Designing a minibinder for a Runella polymerase beta nucleotidyltransferase domain-containing protein

Target sequence: MVSSFAFFDEIKNYLRQQRVTKAALFGSFARGEQHEFSDIDLAIEKEGMTFFELLQMEEDLEKLTQRKIDIVEFSAIKPSIRPYIIKDLIRLV

Starting binder: PSEAEMERGSRRYLRRRLGGDLDALRVMAALPEAEQREKLGALHREFFVGDPPAMAARYAPLFFRVAFETKEELLQ

Folding the sequences together gives this model.
Amino acid sequence: MVSSFAFFDEIKNYLRQQRVTKAALFGSFARGEQHEFSDIDLAIEKEGMTFFELLQMEEDLEKLTQRKIDIVEFSAIKPSIRPYIIKDLIRLV
Amino acid sequence: PSEAEMERGSRRYLRRRLGGDLDALRVMAALPEAEQREKLGALHREFFVGDPPAMAARYAPLFFRVAFETKEELLQ
Repeated sequence: MVSSFAFFDEIKNYLRQQRVTKAALFGSFARGEQHEFSDIDLAIEKEGMTFFELLQMEEDLEKLTQRKIDIVEFSAIKPSIRPYIIKDLIRLV
Repeated sequence: PSEAEMERGSRRYLRRRLGGDLDALRVMAALPEAEQREKLGALHREFFVGDPPAMAARYAPLFFRVAFETKEELLQ
């Protein structure tokens, strides 16, 4: 459960500024299992995003949140495992 | 998945991901190899998203070998 972490509002704003069309949390933050140093796992959708843009977004968001940010594109998630990831998603954008 | 299937899947994925901006790939390729591997770690994490951690670890050597081969292939 994403409850009162103020940095999630900053993440939402950043992703909108970058013209990301869909974004969701998954992993420990989506399941409410996060600890003080948990990575933030984001699944995003953005037309034409390159690997190097993904790296830049991770760096920018790490600066904003002071946490390691792991980004995957929705299209890169294998169809066979997508149901297991989607069931816990918390939508941000 | 067999080792051959994993290699084919990794290569297809890596050609798509590394081929999107060859100028930026060339800049990355000029970095020390350890730094290149660190940046390529994002692709290893993405490719194995949702898989057991042991599987991601088991195939990491194959994945990074294919990543460096693919990088060199794209920059020829």

All structures and binding effects described here are computed predictions, not measurements.

1. Is A24L+L25F+L40M predicted to bind worse than the starting binder, our current lead? Yes, far worse. Binder A24 and L25 rest against target F52, and binder L40 against target F51. The mutant has no reliable placement, so crowding by the larger residues at 24 and 25 is only a guess.

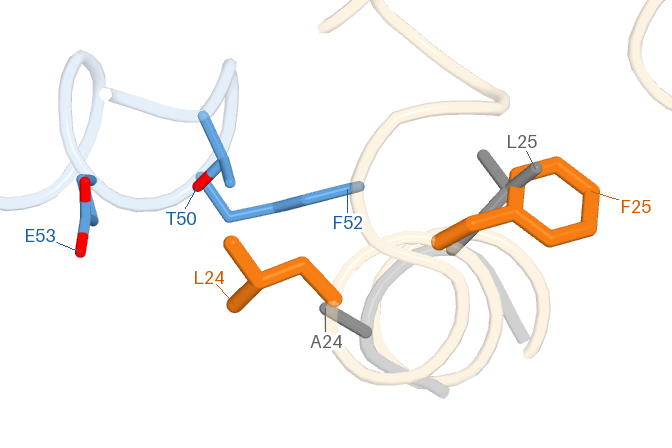
A24L and L25F, overlaid on the earlier pose near target T50, F52 and E53, with old side chains gray, new ones orange and target residues blue. The close-ups each come from a single predicted structure, whose polar contacts are dashed; the text goes by what most predictions agree on, which may be fewer bonds.

2. Where does L43V+R45E+G50K land relative to the current lead? Far below it in predicted binding. Binder L43's packing on target F51 disappears, as do R45's salt bridges to target E58 and D70, which a glutamate would probably repel. The binder shifts to another pose, where its K50 touches target T50 and pairs with E73, evidently too little compensation.

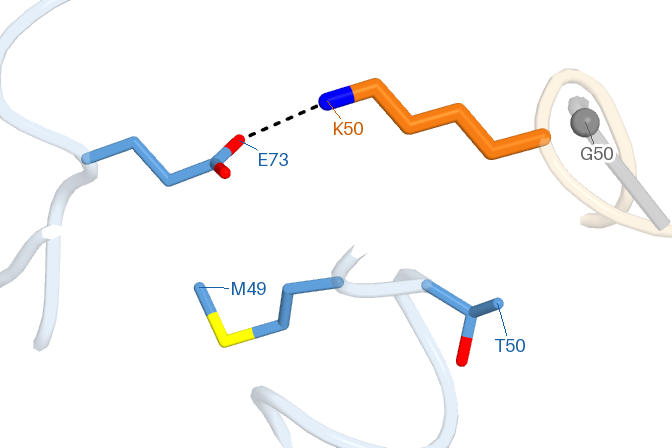
G50K near target M49, T50 and E73, with the old binder overlaid on the new pose.

3. Does R17K+R45Y strengthen or weaken the modelled complex? It weakens it greatly, leaving the pose uncertain. Binder R17 pairs with target E73, and R45 with E58 and D70. Lysine keeps the charge with less reach, while tyrosine gives it up, so either could contribute.

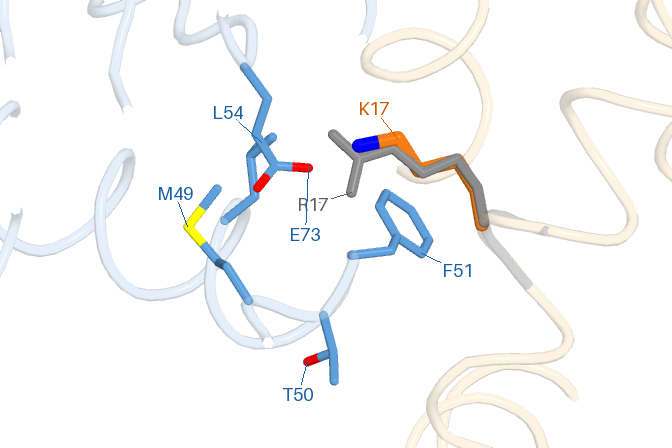
R17K, overlaid on the earlier pose near target M49, T50, F51, L54 and E73.

4. Does R17L+R45K+F48W enhance predicted binding? No, it reduces it sharply, and no dependable pose emerges. Leucine cannot make binder R17's salt bridge, lysine may span target E58 and D70 less well, and tryptophan enlarges a residue that only grazes target K78. Their effects cannot be separated.

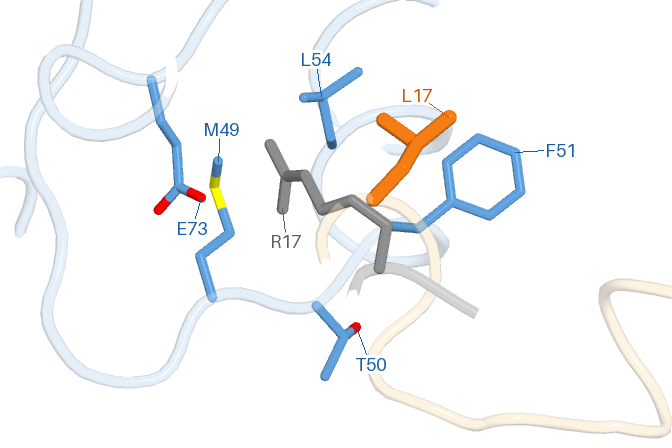
R17L, overlaid on the earlier pose near target M49, T50, F51, L54 and E73.

5. Does M28F hurt predicted binding? No, it helps, and this mutant becomes the current lead. Methionine touches target F52, whereas phenylalanine reaches F51 too, suggesting that a broad ring suits this aromatic patch. Binder R17 also gains hydrogen bonds to the backbone of target M49 and F51, although binder V49 loses touch with target I85.

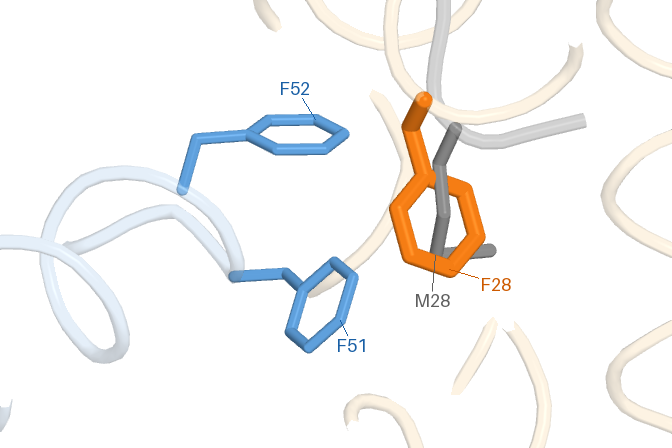
M28F beside target F51 and F52.

6. If the binder carried E46Q, would its predicted binding get stronger? No, it would weaken greatly. Both side chains lie against target V72 and A76, but the glutamine here lacks glutamate's hydrogen bond to the backbone of target E73. That loss may explain the drop.

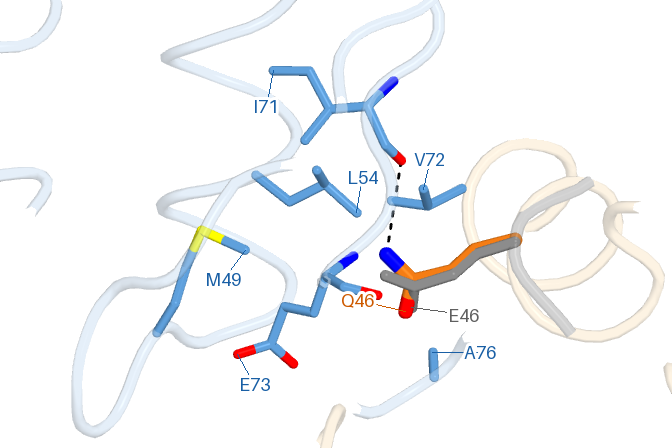
E46Q among target M49, L54, I71, V72, E73 and A76.

7. Is V49F expected to bind worse? Yes, plainly worse. Binder V49 sits against target F26, V72 and I77, and phenylalanine keeps these while adding I81 and I85. A ring looks well suited to such a hydrophobic pocket, so the contacts do not explain the decline.

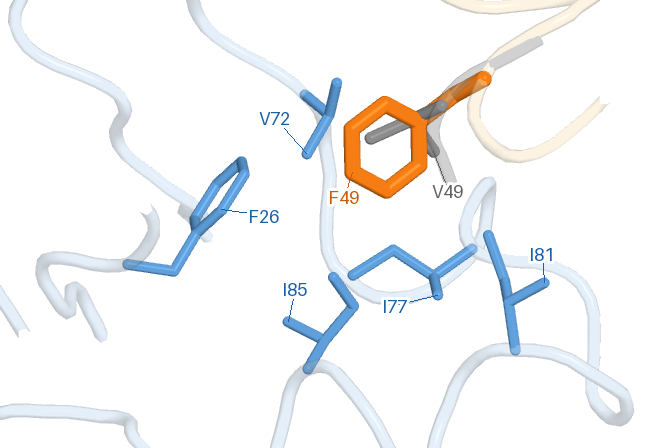
V49F among target F26, V72, I77, I81 and I85.

8. Where does G20E+E46Q+D51S land in the predictions? Above the current lead, which it replaces. Where glycine only brushes target T50, binder E20 packs against it and hydrogen-bonds to the backbone of target F51. Binder Q46 now bonds to the backbone of target I71 and E73, plausibly because an amide can both donate and accept hydrogen bonds. Binder R45 also bonds to I71, while binder D21 and F28 gain packing on target F52 and L55, respectively. These gains apparently outweigh the loss of D51's salt bridge to target K78 and of the bonds from binder R17 and F47 to the target involving backbone atoms. No single substitution earns the credit, and E46Q alone fared badly.

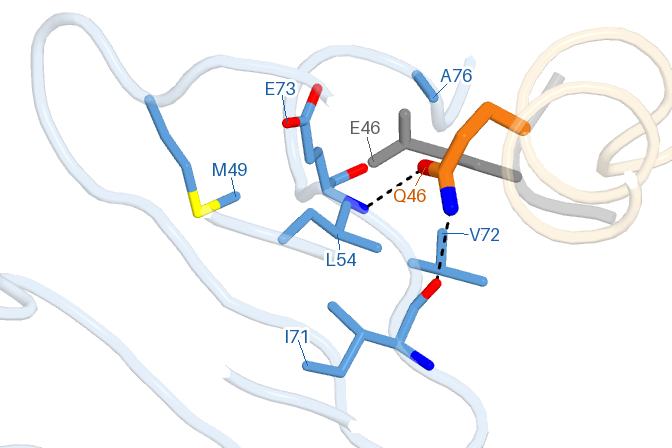
E46Q among target M49, L54, I71, V72, E73 and A76.

9. Does E20F+D21W+Q46W strengthen or weaken the predicted complex? It weakens it severely, with no convincing pose. Large rings replace binder D21, beside target F52, and the backbone-bonding E20 and Q46. Bulk may be a poor trade for those hydrogen bonds.

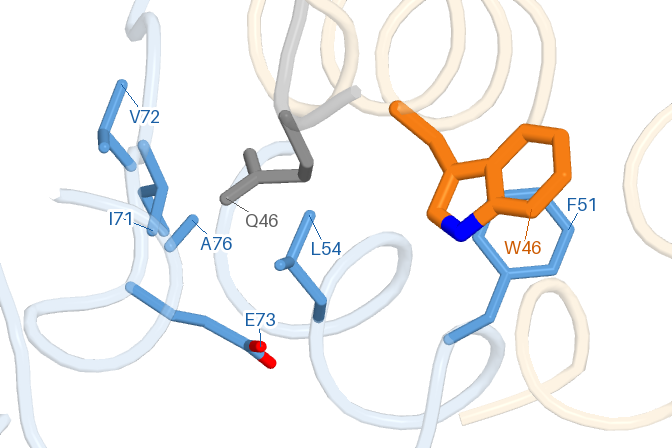
Q46W, overlaid on the earlier pose near target F51, L54, I71, V72, E73 and A76.

10. Does A42M+Q46E enhance modelled binding? No, it reduces it greatly. Binder M42 packs against target F51, L54, L55 and E58, which alanine hardly reaches. However, binder positions 45 and 46 both lose their bonds to target I71's backbone, and E46 puts a negative charge near target E73. Those changes, or crowding by methionine, could be responsible.

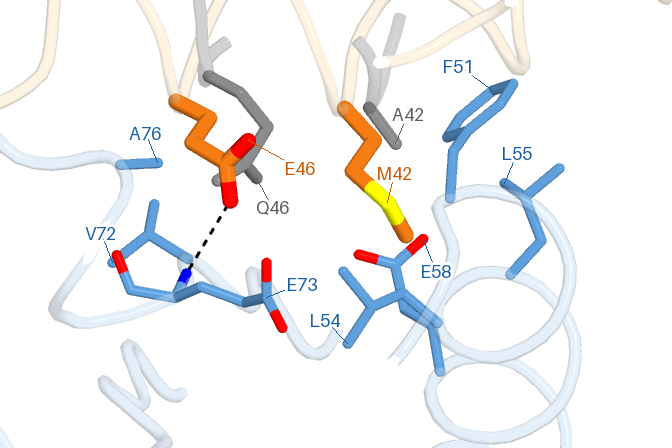
Q46E and A42M among target F51, L54, L55, E58, V72, E73 and A76.

11. Does E20G+F28M+Q46E hurt predicted binding? Yes, badly, and the pose becomes unreliable. It removes the binder's ring on target F51, F52 and L55, along with the backbone-bonding E20 and Q46. What remains is the starting binder with D51S, so that substitution seems to offer nothing alone.

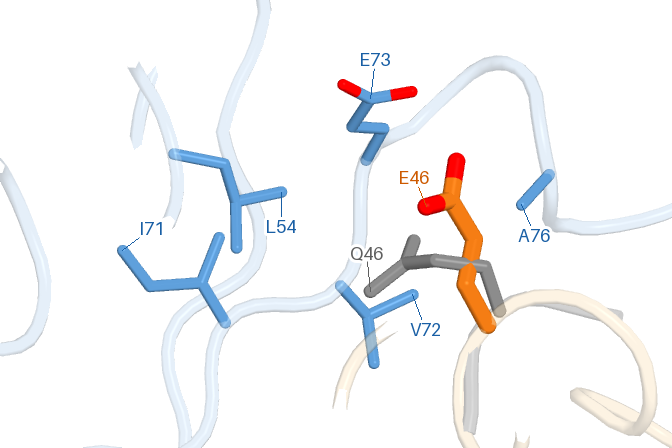
Q46E, overlaid on the earlier pose near target L54, I71, V72, E73 and A76.

12. With D21N+K39D+L43V, would predicted binding get stronger? No, it would be far weaker, with no settled placement. Binder D21, K39 and L43 touch target F52, L55 and F51, respectively. Shortening the last two may strip cover from this hydrophobic face.

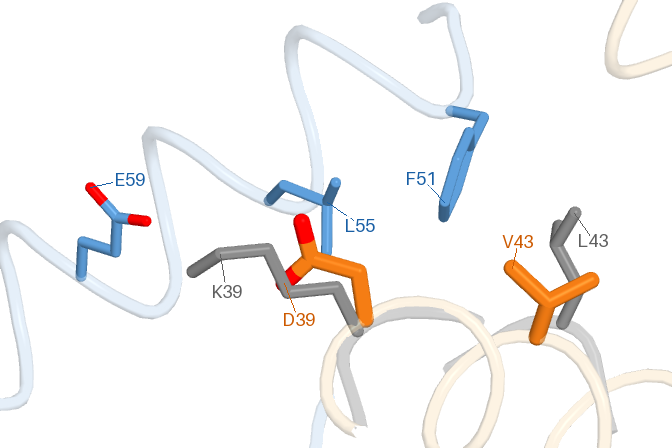
K39D and L43V, overlaid on the earlier pose near target F51, L55 and E59.

13. Is A24D+K39M+L40R predicted to bind worse? Yes, far worse, and its pose is doubtful. Methionine could plausibly mimic binder K39's packing on target L55. The other substitutions put charges where A24 and L40 meet target F52 and F51, and burying a charge is generally costly.

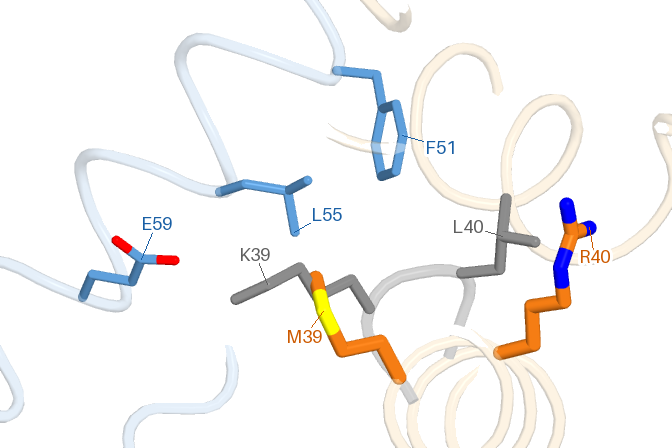
K39M and L40R, overlaid on the earlier pose near target F51, L55 and E59.

14. Where does G9S+F28M+Q46E land? Far below the current lead in predicted binding, without a trustworthy pose. Binder G9 has no lasting target contact, so the likelier causes are losing F28's aromatic packing and Q46's bond to target I71. Keeping binder E20 is not enough.

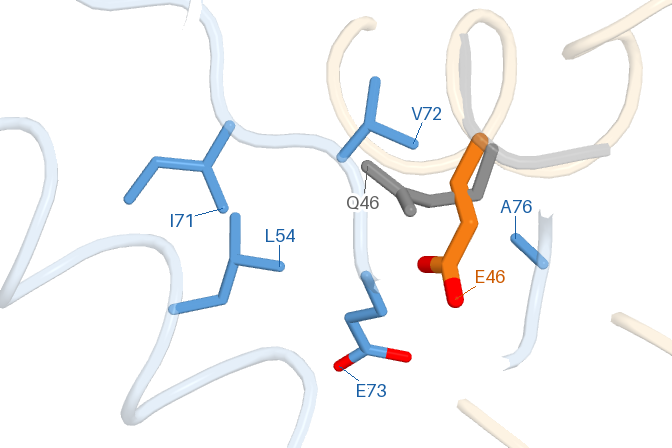
Q46E, overlaid on the earlier pose near target L54, I71, V72, E73 and A76.

15. Does V49F+S51T strengthen or weaken the modelled complex? It strengthens it, giving a new current lead. Binder V49 by now touches target A76 and I77, whereas F49 nestles among F26, V72, I77, I81 and I85 and gains a hydrogen bond to K78 through the backbone. Neither serine nor threonine at binder position 51 holds a target contact. Since V49F alone hurt an earlier design, the ring's value may depend on the surrounding binder, including T51.

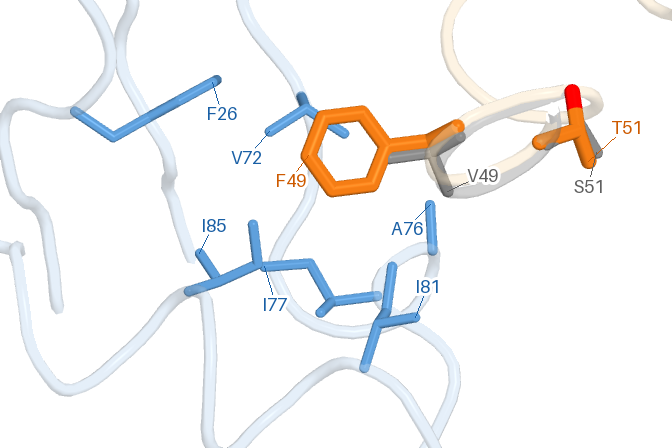
V49F and S51T with target F26, V72, A76, I77, I81 and I85.

16. Does D21Y+G50L enhance predicted binding? No, it falls steeply, and no clear pose is found. Binder D21 touches target F52, and G50 just skims target I81. Both lie in loops, which may not accommodate larger side chains or the loss of glycine's flexibility.

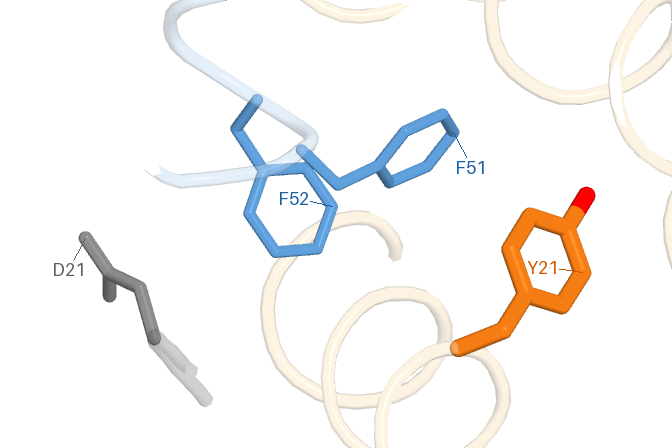
D21Y, overlaid on the earlier pose near target F51 and F52.

17. Does L18F+L25P+F49Q hurt predicted binding? Yes, severely, leaving the placement unresolved. Binder L18 and L25 cover target F51 and F52, and F49 fills the pocket around target I77. Proline could disrupt the binder's second helix, and polar glutamine seems a poor match for that pocket.

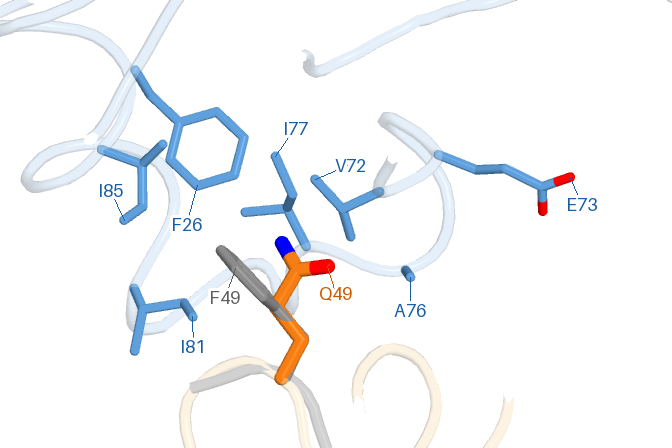
F49Q, overlaid on the earlier pose near target F26, V72, E73, A76, I77, I81 and I85.

18. If the binder carried E20Q, would predicted binding get stronger? No, it would stay about the same, so the current lead keeps E20. Glutamine preserves the packing on target T50 and the bond to F51's backbone, adding one to M49's. Shape and hydrogen bonding seem to matter more here than charge.

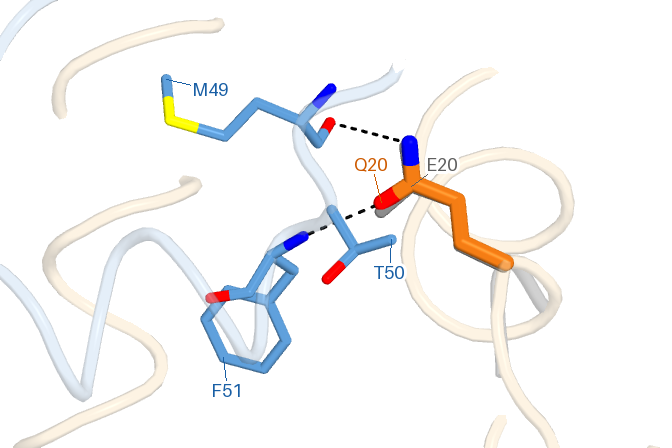
E20Q beside target M49, T50 and F51.

19. Is F28Y+L43N+R45P expected to bind worse? Yes, far worse, with no credible pose. Tyrosine and asparagine bring polar groups to binder positions that cover target F51. Proline removes R45's salt bridges to target E58 and D70 and may distort the binder's third helix.

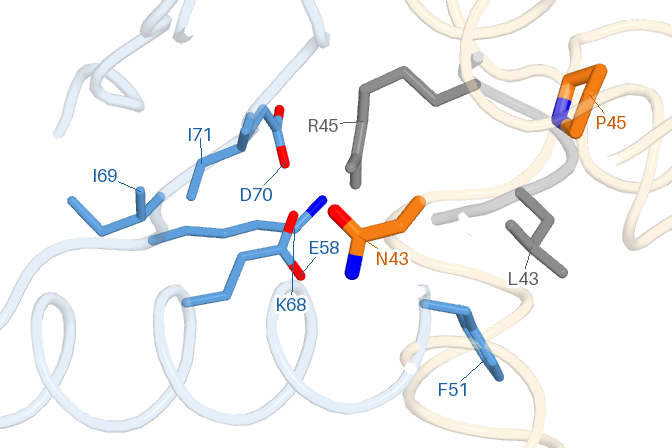
R45P and L43N, overlaid on the earlier pose near target F51, E58, K68, I69, D70 and I71.

The best design overall is mutant 15, which differs from the start by G20E+M28F+E46Q+V49F+D51T. It is predicted to bind far better than the starting binder, with a confidently modelled interface.

Final binder: PSEAEMERGSRRYLRRRLGEDLDALRVFAALPEAEQREKLGALHRQFFFGTPPAMAARYAPLFFRVAFETKEELLQ

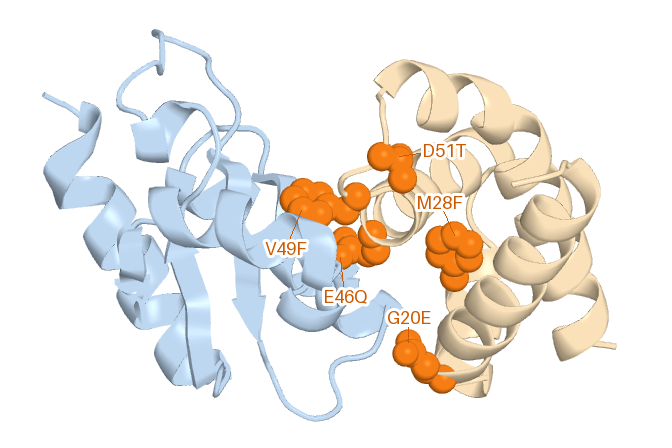
The whole final complex, with the target pale blue, the binder pale orange and side chains that differ from the start as orange spheres.

What does this target want from a binder? The predictions favor hydrophobic cover over target F51, F52 and L55, supplied by binder L18, A24, L25, L40, L43, the aliphatic stretch of K39 and especially F28, whose benefit is seen in isolation. They favor arginines at binder 17 and 45, facing target E73 and the E58/D70 pair, and glutamate or glutamine at binder 20 to meet the backbone of target F51. Binder Q46, bonded to the backbone of target I71 and E73, and binder F49, in the pocket of target F26, V72, I77, I81 and I85, are favored only in combination with other substitutions.

The predictions disfavor mutants that put charged or polar groups on the hydrophobic contacts, replace R45, add prolines to helices, or add bulk at binder 21, 24, 42 or 50. Those warnings come from combined substitutions, often with uncertain poses, so none convicts a single residue. Extra contacts alone do not guarantee better predicted binding, and each substitution needs judging in the binder that will carry it.